The target, a VOC domain-containing protein: MKIACTHLWVHDQEVALKFWTEKVGMEVREDVSFPEEMGAFRWLTVGPPGQDDVSIVLMAVPGAPVMDESTREQVLDLTAKGFAGTVFLTTDDCQASYEQLSARGVEFTEPPNQMPYGIDSGFRDPSGNSVRLTQRTI

The starting binder, a nanobody (VHH): EVQLQASGGGLVQPGGSLRLSCAASGITVSDNYMSWYRQAPGKQREVVATINDDGKIKYQDSVEGRFTISRDMAKNTVYLQMNSLKPEDTAVYFCNALRPYFDAGLYWGQGTQVTVSS

The site was largely hydrophobic. Target Phe34, Phe41, Trp43 and Met59 lay in strands, as did Glu30, while a loop supplied Glu37 and Met38. The nanobody's CDR1 and CDR2 met Phe34 and that loop, and its CDR3 covered the surface around Phe41 and Trp43. Residues are numbered sequentially along each chain, not by an antibody scheme. All structures and binding outcomes here came from prediction, and none was measured.

The first variant, T50M in CDR2, was predicted to bind better than the start. Thr50 had rested against target Phe34 and Met38, and methionine kept both while reaching Pro35. Elsewhere, binder Ala104 met target Trp43, and binder Tyr33 lost its packing and backbone hydrogen bond with target Met38. The longer, nonpolar side chain probably filled the space beside the loop more fully. This variant became the template, the best design so far, on which the next edit was made.

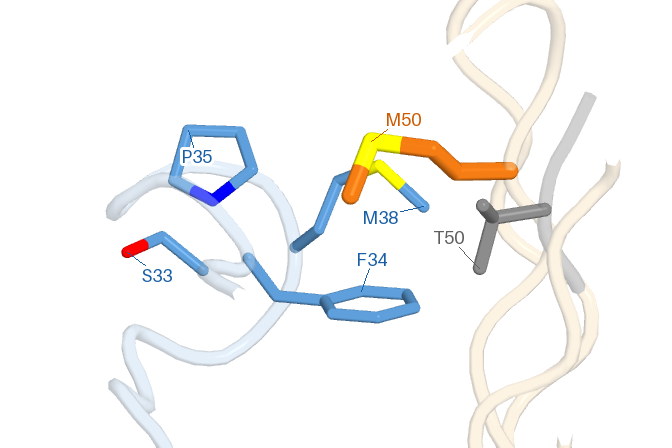
T50M, with the old side chain in gray, the new one in orange, and target Ser33, Phe34, Pro35 and Met38 in blue. The close-ups each come from a single predicted structure, whose polar contacts are dashed; only those that persist from model to model count as bonds in the text.

Y101F in CDR3 left predicted binding about level. In the template, Tyr101 lay against target Val66, and phenylalanine touched Phe41 and Pro62 as well. The hydroxyl seemed dispensable, but the added contacts brought no clear benefit, so tyrosine stayed.

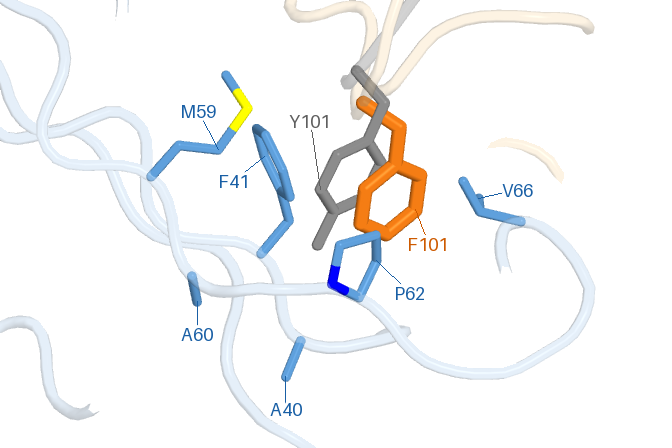
Y101F among target residues including Phe41, Met59, Pro62 and Val66.

With N52I in CDR2, the nanobody was expected to be a far weaker binder. Asn52 had touched target Phe34 and Met38 and formed a hydrogen bond to the Met38 backbone. Isoleucine cannot make that bond, and its branched shape may also have fitted poorly. The variant could not be placed reliably on the target and was dropped.

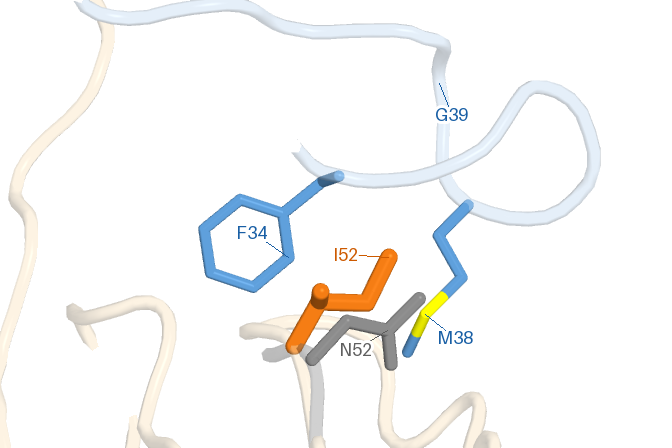
N52I beside target Phe34, Met38 and Gly39.

M34S in CDR1 made no appreciable difference to the score. Binder Met34 only grazed target Phe34, as did serine, which suggested that the position contributed little to the interface. The template kept methionine.

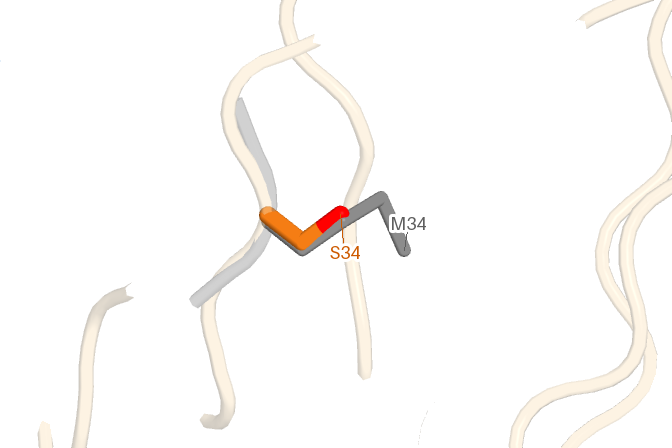
M34S, with no target residue near enough to draw.

K58W in CDR2 was predicted to bind about as well as the template. Lys58 had formed a salt bridge with target Glu37 and leaned on Pro35 and Met38. Tryptophan contacted all of these and hydrogen-bonded to Glu37. Binder Lys56 and Pro100 gained contacts with target Met38 and Phe34, respectively, but binder Asn52 lost its hydrogen bond. Gains and losses may have cancelled, and lysine was retained.

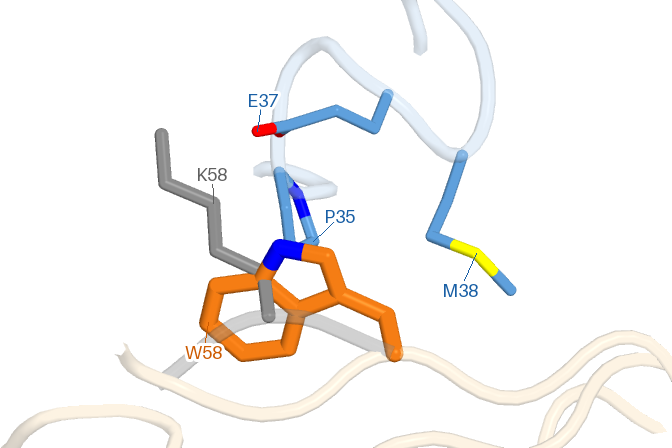
K58W next to target Pro35, Glu37 and Met38.

N96D, at the base of CDR3, was far inferior by the score and was discarded. Asn96 had only brushed target Val32, and the variant gave no dependable binding geometry. So marginal a contact did not explain the loss, though a new negative charge might have disturbed the CDR3 loop.

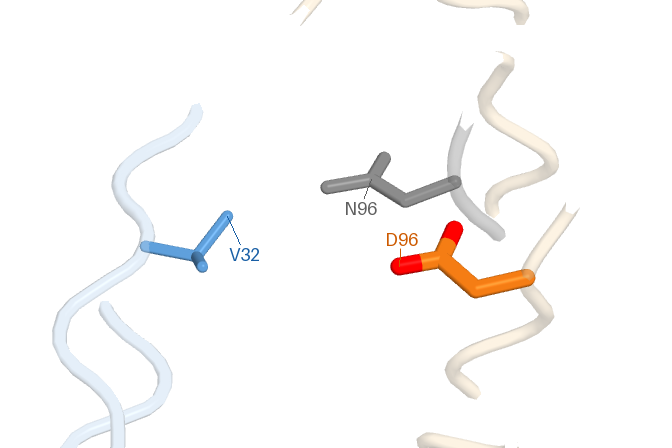
N96D near target Val32.

A104P in CDR3 was expected to give a stronger binder. Alanine had touched target Trp43, whereas proline sat against Phe41 and Met59. Its nonpolar ring plausibly suited those side chains, and its restricted backbone may have steadied the loop. Pro104 entered the template.

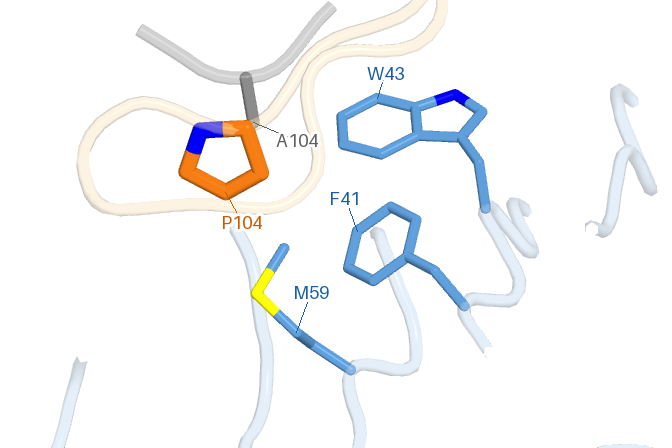
A104P with target Phe41, Trp43 and Met59.

The prediction was essentially unchanged for F102Y in CDR3. Both rings rested on target Val66, and tyrosine added a hydrogen bond to the backbone of target Pro65. Such a bond may do little more than replace one made to water. The edit was not carried forward.

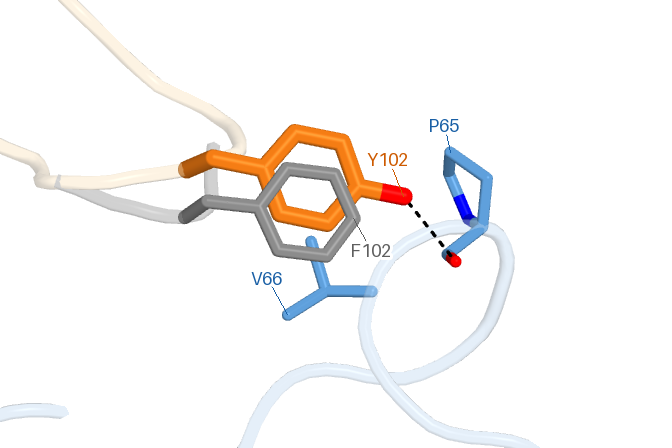
F102Y alongside target Pro65 and Val66.

M50T, which restored the original CDR2 residue, was predicted to bind much worse. Threonine kept target Phe34 and Met38 but lost Pro35. Binder Tyr33 moved its packing and backbone hydrogen bond from target Gly39 to Met38, binder Asn52 left target Phe34, and binder Tyr101 gained target Phe41. The reversal supported the idea that methionine both filled space and positioned its neighbours, and Met50 remained.

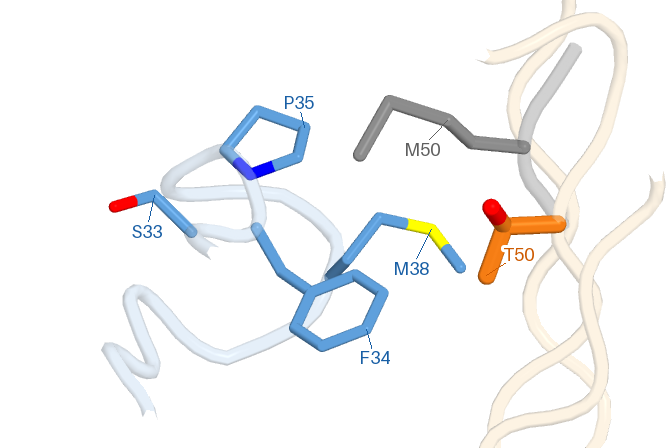
M50T facing target Ser33, Phe34, Pro35 and Met38.

I51L in CDR2 was on a par with the template by the score. Either isomer made only glancing contact with target Phe34 and Met38, so moving the branch point probably changed little. Ile51 stayed.

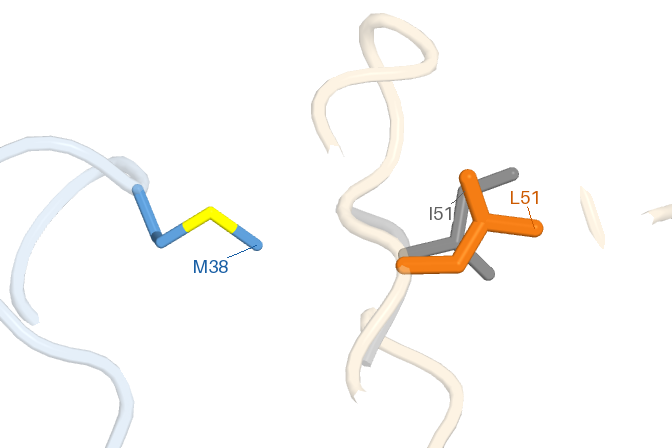
I51L near target Met38.

A much weaker binder was expected from L106G in CDR3. Leu106 had lain across target Glu30, Val32 and Trp43, and with glycine no trustworthy model of the complex emerged. Removing the side chain presumably uncovered this patch and may also have loosened the loop. Leucine was kept.

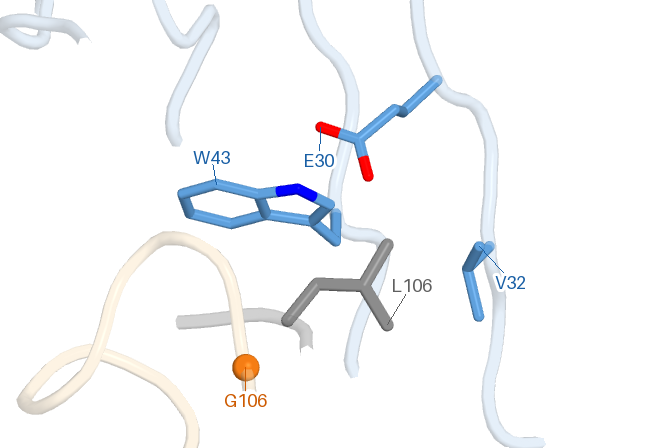
L106G opposite target Glu30, Val32 and Trp43.

D103N in CDR3 was superior by the score and joined the template. Neither aspartate nor asparagine held a steady contact with the target, although binder Lys56 newly touched target Glu37. The contacts gave no direct explanation, but shedding a negative charge might have helped at a site bearing glutamates.

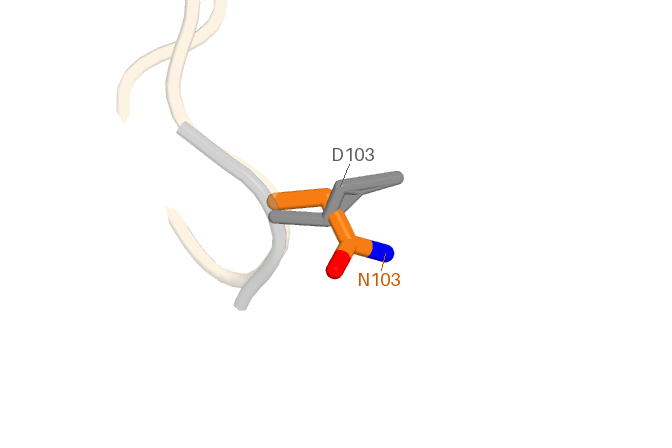
D103N, with no target residue within drawing range.

P100A in CDR3 was predicted to bind far worse and was set aside. Alanine still touched target Phe41, as proline had, but binder Phe102 lost contact with target Pro65. That distant loss suggested that proline helped shape the loop.

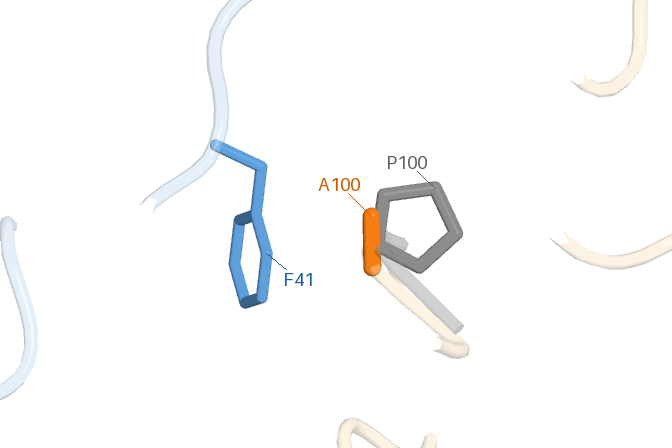
P100A against target Phe41.

P100Y, at the same position, was greatly inferior to the template by the score. Tyrosine also reached target Phe41, yet binder Pro104 lost that residue and binder Tyr33 stopped packing against target Gly39. Since a smaller and a larger replacement both fared badly, proline's particular geometry probably mattered more than size. Pro100 was retained.

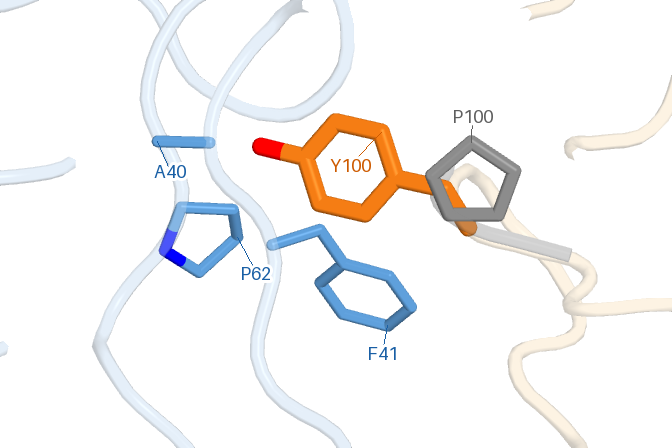
P100Y with target Ala40, Phe41 and Pro62.

The CDR1 variant Y33I was expected to be a much weaker binder. Tyr33 had contacted target Phe34 and Gly39 and hydrogen-bonded to the Gly39 backbone. Isoleucine offers neither a flat ring nor a hydroxyl, which may be why its complex could not be modelled with confidence. The template was unchanged.

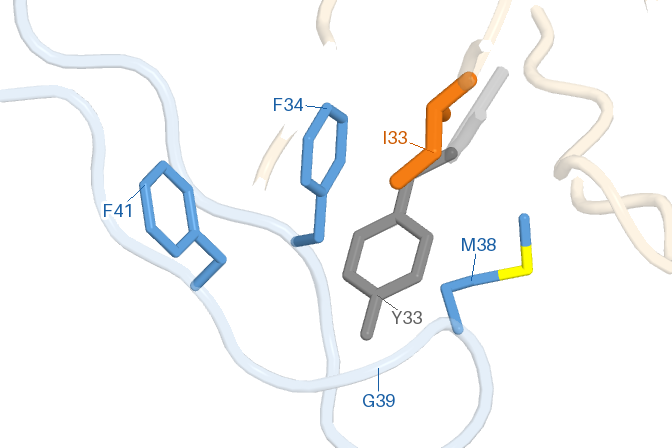
Y33I amid target Phe34, Met38, Gly39 and Phe41.

Predicted binding was far worse with P104I in CDR3. Isoleucine kept proline's contacts with target Phe41 and Met59 and added Trp43. However, binder Asn52 lost target Phe34, and binder Lys56 lost its packing and backbone hydrogen bond with target Glu37. Greater bulk or a freer backbone may have shifted the nanobody at the expense of CDR2, and proline stayed.

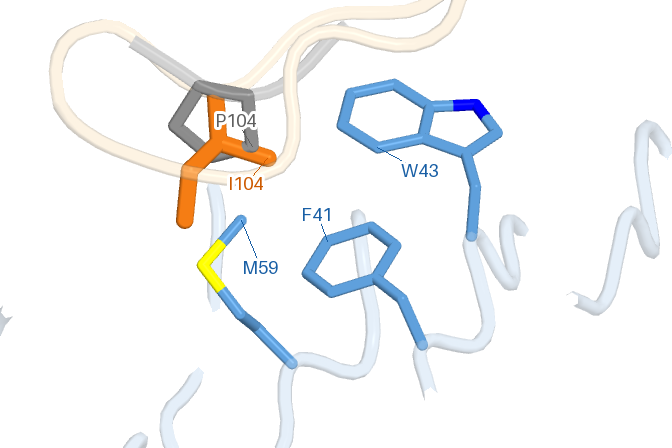
P104I beside target Phe41, Trp43 and Met59.

R99L in CDR3 was predicted to bind better and was adopted. Arginine and leucine alike scarcely reached target Phe41, but binder Tyr33 now settled against that ring. The benefit was probably indirect, perhaps a small adjustment of the loops once the long, charged side chain was gone.

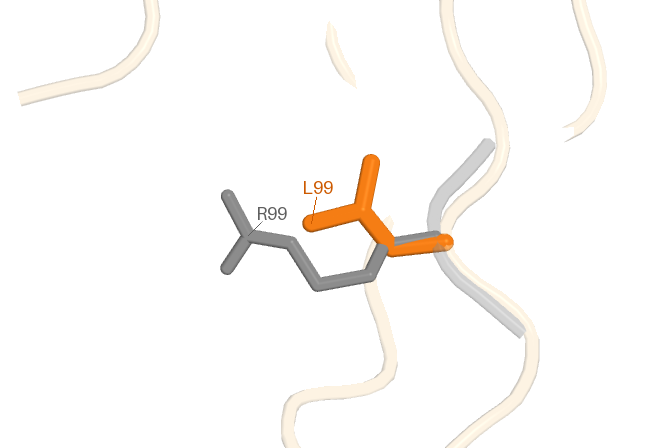
R99L, with no target residue close enough to appear.

By the score, L98F in CDR3 was far inferior. Leu98 had nestled against target Val32, Ser33, Phe34 and Phe41. Phenylalanine kept the aromatic partners and gained Trp43, but lost Val32 and Ser33. Binder Tyr33, Phe102 and Pro104 also lost packing against target Gly39, Pro65 and Phe41, respectively. The larger ring seemed to pry the interface apart, and the edit was rejected.

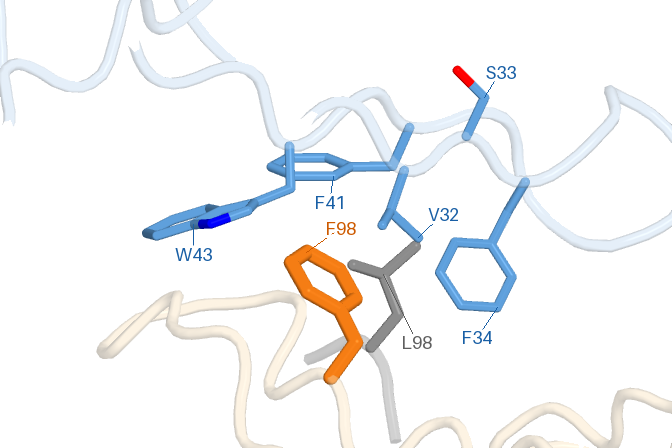
L98F among target Val32, Ser33, Phe34, Phe41 and Trp43.

The best design overall carried T50M/R99L/D103N/A104P. It was predicted to bind far better than the start, and its interface was modelled with confidence.

Its sequence: EVQLQASGGGLVQPGGSLRLSCAASGITVSDNYMSWYRQAPGKQREVVAMINDDGKIKYQDSVEGRFTISRDMAKNTVYLQMNSLKPEDTAVYFCNALLPYFNPGLYWGQGTQVTVSS

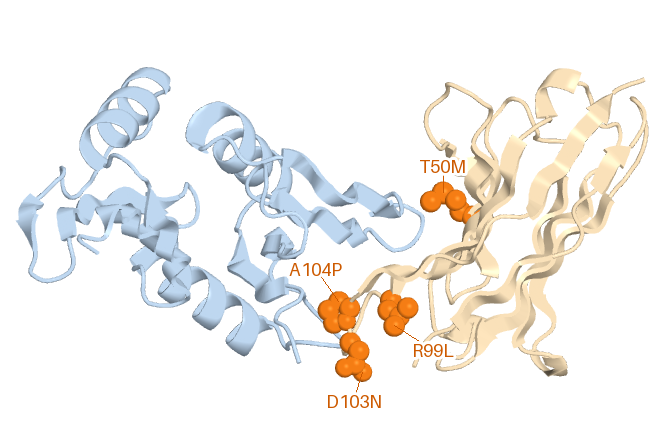
The whole final complex, with the target in pale blue, the binder in pale orange and the side chains of T50M/R99L/D103N/A104P as orange spheres.

Taken together, the predictions favored closely fitted nonpolar side chains over the target's strands. In the binder, that meant leucine at 98 against target Phe34 and Phe41, leucine at 106 against target Val32 and Trp43, and prolines at 100 and 104 around target Phe41. Along the target loop from Pro35 to Gly39, they favored an aromatic Tyr33, a long nonpolar Met50 and an Asn52 able to hydrogen-bond to the backbone. Binder positions 101 and 102 accepted either phenylalanine or tyrosine near target Val66, and position 58 accepted lysine or tryptophan beside target Glu37. Just off the interface, uncharged Leu99 and Asn103 were preferred to the charged originals.

The edits to avoid, by these predictions, were replacing either proline, enlarging Leu98, stripping Leu106, returning Met50 to threonine, placing isoleucine at 33 or 52, and introducing aspartate at 96. An extra contact alone was no guarantee of better predicted binding, especially when it cost contacts elsewhere.